# Substitutions in a nanobody against a Pseudomonas DUF1493 protein

The surface this nanobody covers is mostly helical: a hydrophobic patch bordered by acidic side chains, together with the target's N-terminus. The target is a DUF1493 family protein from Pseudomonas.

Target sequence: MSLKTAINLDLGCDGADAEQLMQELEELFVIDFIDYDAYRYFQPEGYDVFLKRRAKGRGDKIPLTIGMLYQAIKAKRWDTQELESL

Starting nanobody: DVQLQESGGGSVQAGGSLTLSCTASGLTYRLIFVGWYRQAPGKERELIATIIGRRAKVYKDSVQGRFIITRDNTGDNTKSTVTLQMNRLKPEDTAVYYCNTLDPYTLQDTWGQGTRVTVSS

In silico complex, binder last:
């Protein structure tokens, strides 16, 4: 794994697993997620993956990298513009 | 420094099962990412399973439904064990298996020494 590995696009973390992971990180590391928009990176829980593939394709999501997660943990804040410019 | 040690490798007939363990020592922080890699002879090391945080699990398609990664989240933050349950093993699964983590503060990879898995047809 590297800081540039995308958990959503390279590893395929999605759905309930993705939602639960972000909640766990918020609770464990006390991260301010007021700026976090899950739809930039993941489909919400209950989203029909089959319909997503037909309608939009997987490539329309922004990479959520390990480096972004580590920086958010370190900063204790999710800053979308700052993290996406890494 | 964090050190990782794999165990549980061995030889098994096709269709059999093995359980690998990755035990961390020297922890000062909770491990966030733990991955299992494998390297078959003459091939590149490949990521096959990842556990992220306590429960989020991601698998390579070739092992999805056959391999199960889990971690023990009980007890002290300074001790961590991650397991890889490998079921319905195939000769193509023959490799040296490595566990890996990426430390959130040092940003360095840590690898175990590897454990060999041989699957006979």
């Amino acid at each position: 794994m590297s800081l540039k590995t995308a958990i959503n696009l390279d590893l395929g973390c999605d759905g309930a697993d993705a939602e639960q992971l972000m909640q766990e990180l918020e609770e464990l590391f006390v991260i301010d997620f007021i700026d976090y928009d899950a739809y930039r990176y993941f489909q919400p829980e209950g989203y029909d993956v089959f319909l997503k593939r037909r309608a939009k394709g997987r490539g329309d999501k922004i990479p959520l990298t390990i480096g972004m997660l580590y920086q958010a943990i370190k900063a204790k804040r999710w800053d979308t513009q700052e993290l996406e410019s890494l | 420094d964090v050190q990782l040690q794999e165990s549980g490798g061995g030889s098994v007939q096709a269709g059999g099962s093995l359980t690998l363990s990755c035990t961390a020592s020297g922890l000062t922080y909770r491990l966030i990412f733990v991955g299992w890699y494998r390297q078959a002879p003459g091939k590149e090391r490949e990521l096959i399973a990842t556990i992220i945080g306590r429960r989020a699990k991601v698998y390579k398609d070739s092992v999805q439904g056959r391999f199960i990664i889990t971690r023990d989240n009980t007890g002290d933050n300074t001790k961590s064990t991650v397991t890889l349950q490998m079921n319905r093993l195939k000769p193509e699964d023959t490799a040296v298996y490595y566990c890996n983590t990426l430390d959130p503060y040092t940003l360095q990879d840590t690898w175990g020494q590897g454990t060999r898995v041989t699957v006979s047809s």

Every structure and effect described here is computed, not measured. Numbering runs sequentially along each chain, without an antibody scheme. Each candidate is built from the parent, the best design so far, and its substitutions carry forward only if it improves on that parent.

## I32->T + G53->P + L102->I

Does this candidate bind the target better?

Prediction: No, it binds worse. In the parent, I32 touches target F29 and Y70, while L102 meets target S2, L3 and Y70. Threonine is more polar and proline constrains the backbone, but the candidate has no reliable pose to show which change matters.

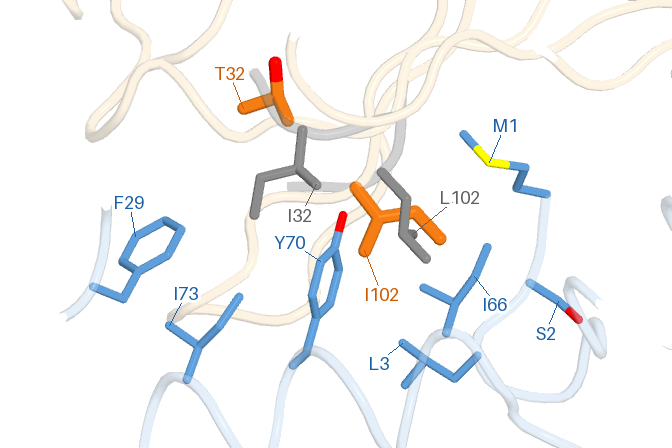
L102->I and I32->T near target L3, F29 and Y70, with old side chains gray, new ones orange and target residues blue. Dashes in these pictures mark polar contacts in a single prediction; the discussion ignores those that don't recur across predictions.

## F33->N + L102->F

Is this pair deleterious to binding?

Prediction: Yes, strongly. The parent's F33 lies against target M1, I7, I66, L69 and Y70. Polar asparagine probably suits that greasy surface poorly, though the candidate's placement is uncertain and L102->F may contribute.

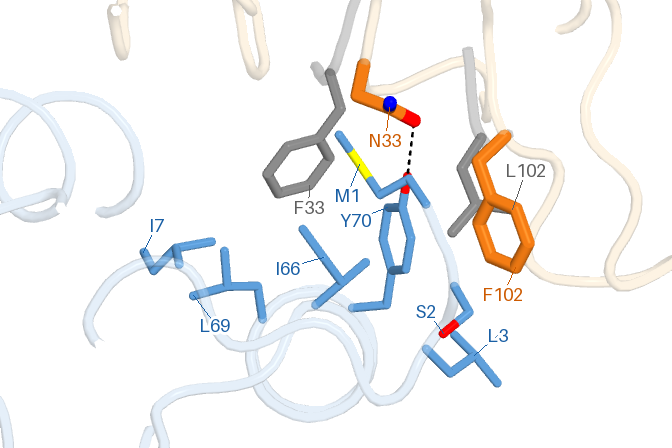
L102->F and F33->N near target M1, I7, I66 and Y70.

## F33->G + L102->Y + P104->R

Does this candidate hold more tightly or more loosely than the parent?

Prediction: Far more loosely. All three original residues touch target Y70. Removing one side chain and adding bulk and charge nearby may disrupt that cluster, and no dependable pose emerges.

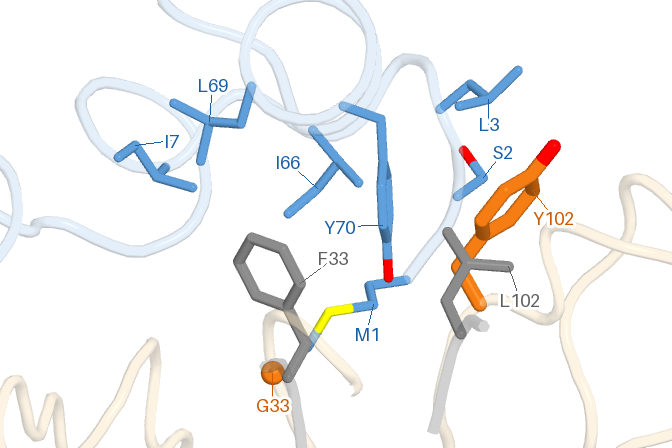
L102->Y and F33->G near target M1, L3, I66 and Y70.

## I52->E + R55->L + P104->Y

Do these substitutions improve binding?

Prediction: No, it falls sharply. The parent's I52 rests on target I7 and L21, R55 on target Q20, and P104 on target Y70. Burying glutamate among hydrocarbons is a plausible cost, but the new contacts are unresolved.

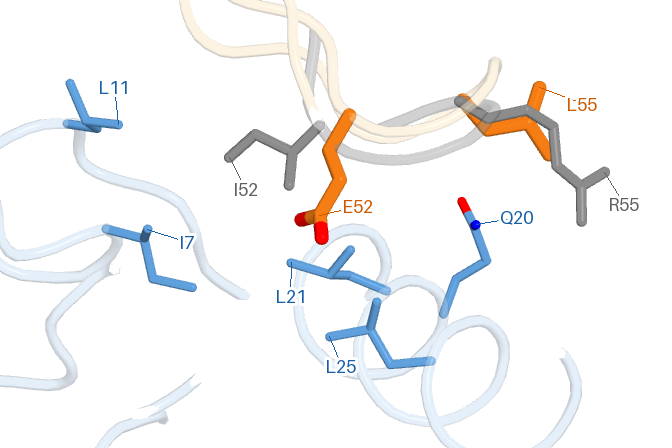
I52->E and R55->L, laid onto the parent's pose, near target I7, Q20 and L21.

## F33->M + L102->Y + P104->V

Is this combination harmful to binding?

Prediction: Yes, it is. Methionine and valine remain hydrophobic, yet the parent's cluster around target Y70 is reshaped and the candidate cannot be placed confidently. Shape may matter alongside hydrophobicity.

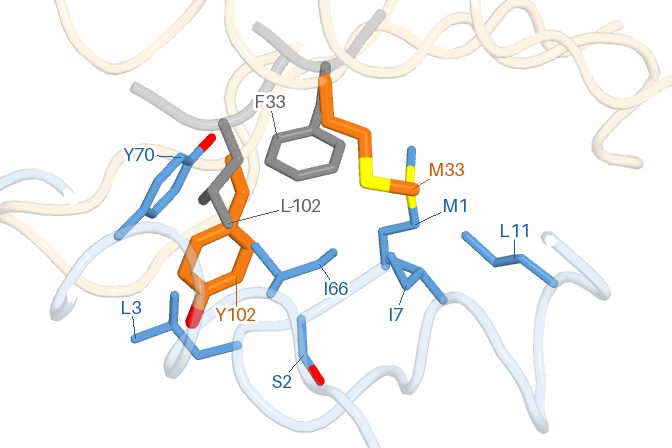
L102->Y and F33->M near target M1, I7, I66 and Y70.

## I32->S + F33->L + D103->G

Is binding tighter or looser here?

Prediction: Looser. The parent's D103 only grazes target Y70, whereas I32 and F33 lie firmly against it. Shrinking those two may cost hydrophobic contact, although the pose is too uncertain to confirm this.

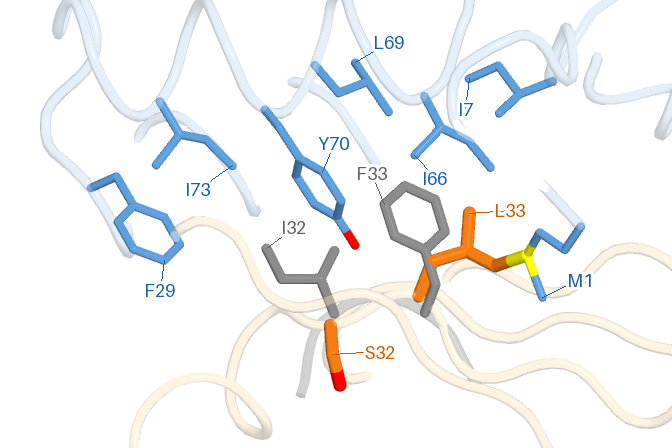
F33->L and I32->S near target F29, I66 and Y70.

## I32->F + F33->Y + L102->W

Do larger aromatics make a better binder?

Prediction: No, a worse one. All three positions adjoin target Y70 in the parent, so enlarging them together may crowd the interface. No trustworthy pose is available to check.

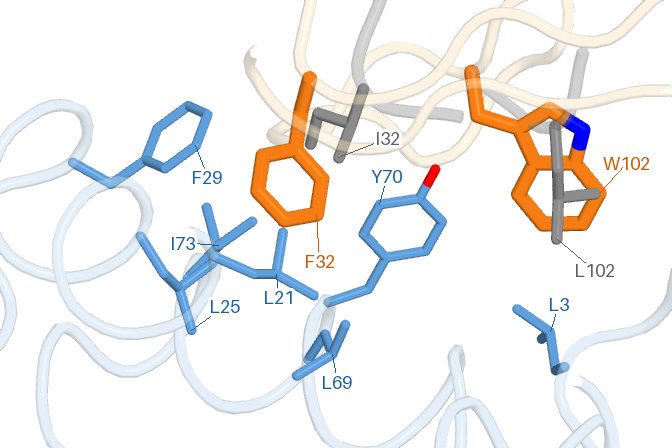
I32->F and L102->W near target L3, F29 and Y70.

## F33->P + V34->L + D109->S

Is this set deleterious to binding?

Prediction: No, it is neutral. P33 keeps target M1 and Y70 but loses target I7, I66 and L69, while positions 34 and 109 still only brush target M1. Binder L31 gains target L28 as I32 loses target F29. The contacts do not explain why losing the ring is tolerated.

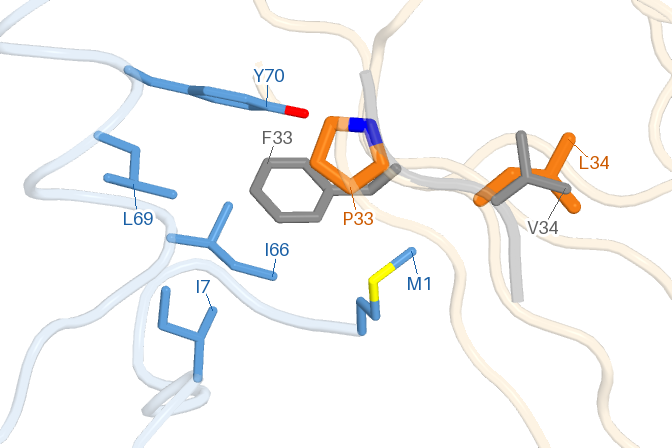
F33->P and V34->L near target M1, I7 and Y70.

## T50->E + I52->T

Does this pair tighten or loosen binding?

Prediction: It loosens it greatly. The parent's T50 skims target M1 and L11, and I52 meets target I7 and L21. Charge and polarity probably suit this nonpolar patch badly, though the new arrangement is undetermined.

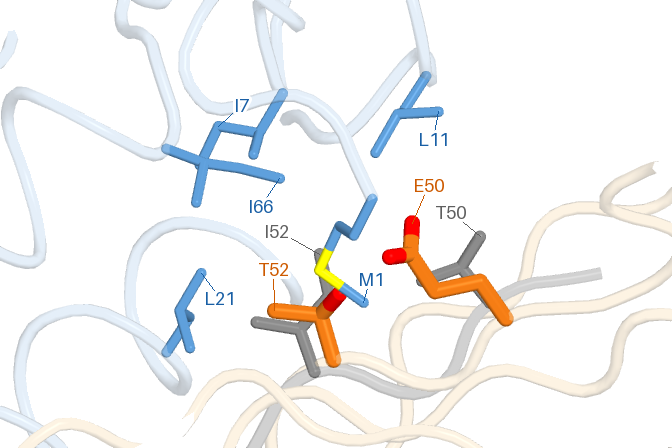
I52->T and T50->E near target M1, I7, L11 and L21.

## I52->V + G53->K

Does binding go up with this pair?

Prediction: No, it goes down. Valine shortens the side chain facing target I7 and L21, and lysine adds bulk and charge where glycine just reaches target L21 and E24. With no settled pose, either could be responsible.

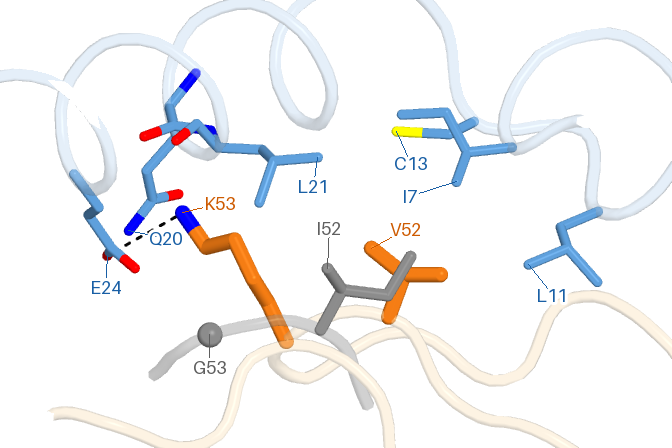
I52->V and G53->K near target I7, L21 and E24.

## R54->H + R55->K + D103->E

Do these substitutions hurt binding?

Prediction: No, they are neutral. H54 trades a salt bridge to target E24 for a hydrogen bond and keeps the backbone bond. K55 still meets target Q20, and E103 stays marginal to target Y70. Similar contacts plausibly explain the similar result.

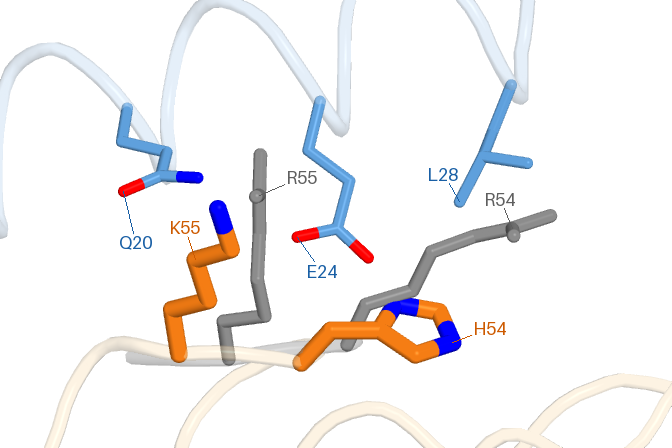
R54->H and R55->K near target Q20 and E24.

## G53->L + R55->N + D103->N

Is this candidate tighter or looser than the parent?

Prediction: Neither; it binds about as well. L53 reaches target L21, E24, L25, L28 and F29, and N55 retains target Q20. However, F33 loses target L69 and L102 loses target S2, perhaps offsetting the gain.

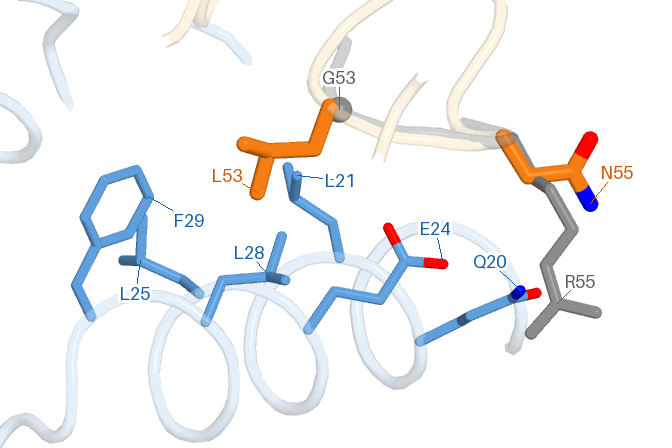
G53->L and R55->N near target Q20, L21, L25 and F29.

## P104->L + D109->E

Does this pair make the nanobody bind better?

Prediction: Yes, far better, and it becomes the parent. Where proline touches target Y70, leucine reaches target L69 and I73. Binder Y29 and I32 gain target L28, and Y105 gains target I73, although I32, F33 and L102 lose target F29, Y70 and S2, respectively. E109 remains peripheral to target M1, so leucine's hydrophobic reach is the likelier cause, but it is not tested alone.

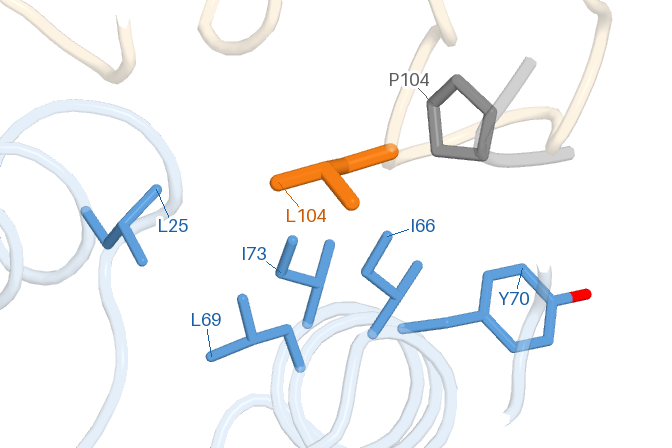
P104->L near target L69, Y70 and I73.

## I32->L + L102->F

Is this pair detrimental to binding?

Prediction: Yes, it is. L32 keeps target L25 and L28 and adds target F29, while F102 meets target I66 as leucine does in the parent. Binder F33 loses target L69, but the contacts offer no clear explanation.

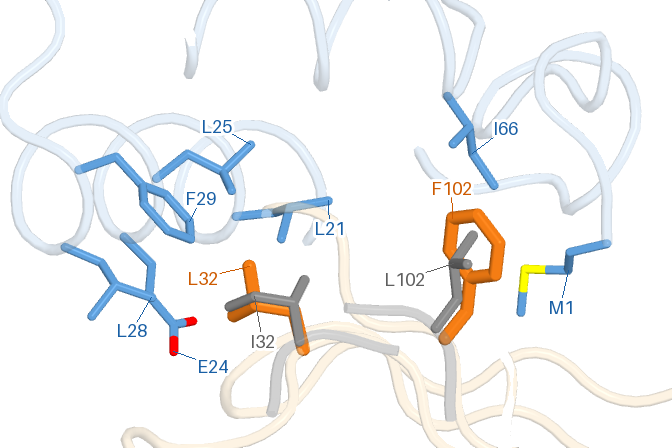
I32->L and L102->F near target L25, L28, F29 and I66.

## A56->S + V58->F + Y105->L

Does this candidate bind more tightly or more loosely?

Prediction: More tightly, and it becomes the parent. Position 56 moves from target D17 to C13, and F58 keeps target L11. L105 retains target F29 but gives up target I73 and K74, including a backbone hydrogen bond. Elsewhere, I52 gains target I7, R55 gains target D17, and L104 loses target L69. CDR2 may sit better, though no single substitution can take the credit.

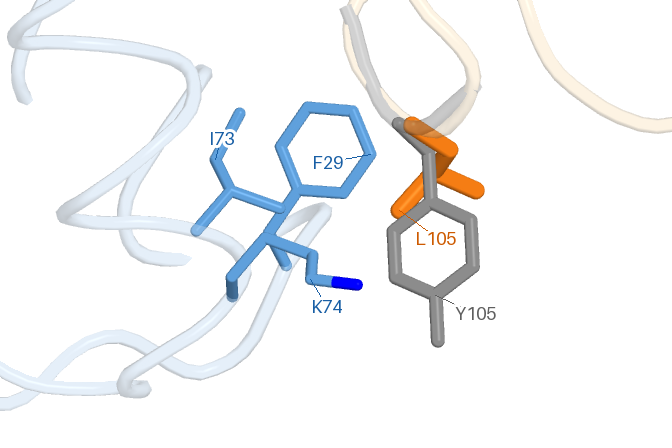
Y105->L near target F29, I73 and K74.

## R55->V + K57->G

Does this pair strengthen binding?

Prediction: No, it weakens it. R55 makes a salt bridge to target D17 and a hydrogen bond to target Q20; valine merely touches that aspartate. Position 57 loses its glancing contact with target L11, and S56 loses target C13, while T50 gains target M1. The missing polar bonds may explain the decline.

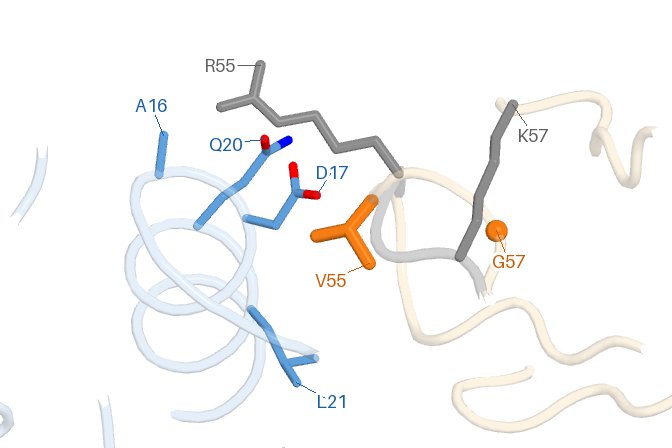
R55->V and K57->G near target D17 and Q20.

## F33->M + R54->T + L104->D

Is this trio deleterious to binding?

Prediction: Yes, it is. M33 loses target I7 and L69, and D104 leaves target I73 for Y70. The pose shifts: T54 and R55 hydrogen-bond to target E24, and R55 pairs with target E27. Binder R30 loses its salt bridge to target E24, and binder Y29 loses target L28 and F29. The new polar bonds apparently cannot repay these losses.

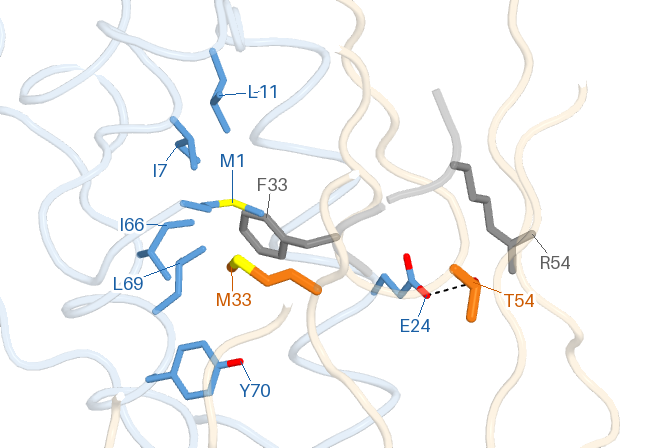
F33->M and R54->T near target M1, I7, E24 and I66.

## What the predictions favor

The best design carries A56->S + V58->F + P104->L + Y105->L + D109->E. It has a confidently modelled interface and is predicted to bind far better than the start.

Its sequence: DVQLQESGGGSVQAGGSLTLSCTASGLTYRLIFVGWYRQAPGKERELIATIIGRRSKFYKDSVQGRFIITRDNTGDNTKSTVTLQMNRLKPEDTAVYYCNTLDLLTLQETWGQGTRVTVSS

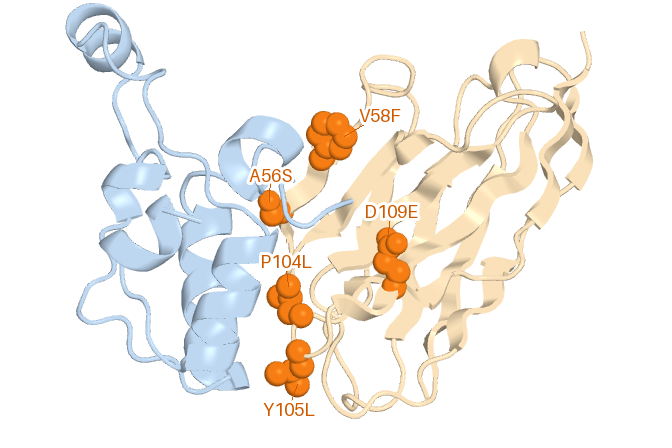
The whole final complex, with the target pale blue, the binder pale orange and side chains that differ from the start as orange spheres.

The predictions favor broad hydrophobic coverage. In CDR3, leucines at 102, 104 and 105 meet target I66, I73 and F29, respectively, and L107 covers target L3 and Y70. In CDR1, Y29 and I32 cover target L28, while F33 spans target M1, I7, I66 and L69, although proline is tolerated there in one combination. In CDR2, I52 and F58 share target L11.

At the acidic rim, the favored design pairs R30 with target E24 and R55 with target D17. Framework Y37 adds a hydrogen bond to the backbone of target M1.

The predictions argue against polar residues at 32 and 52, charge at 104, and aromatics at 102. Each appears only alongside other substitutions, so these are tendencies rather than isolated effects.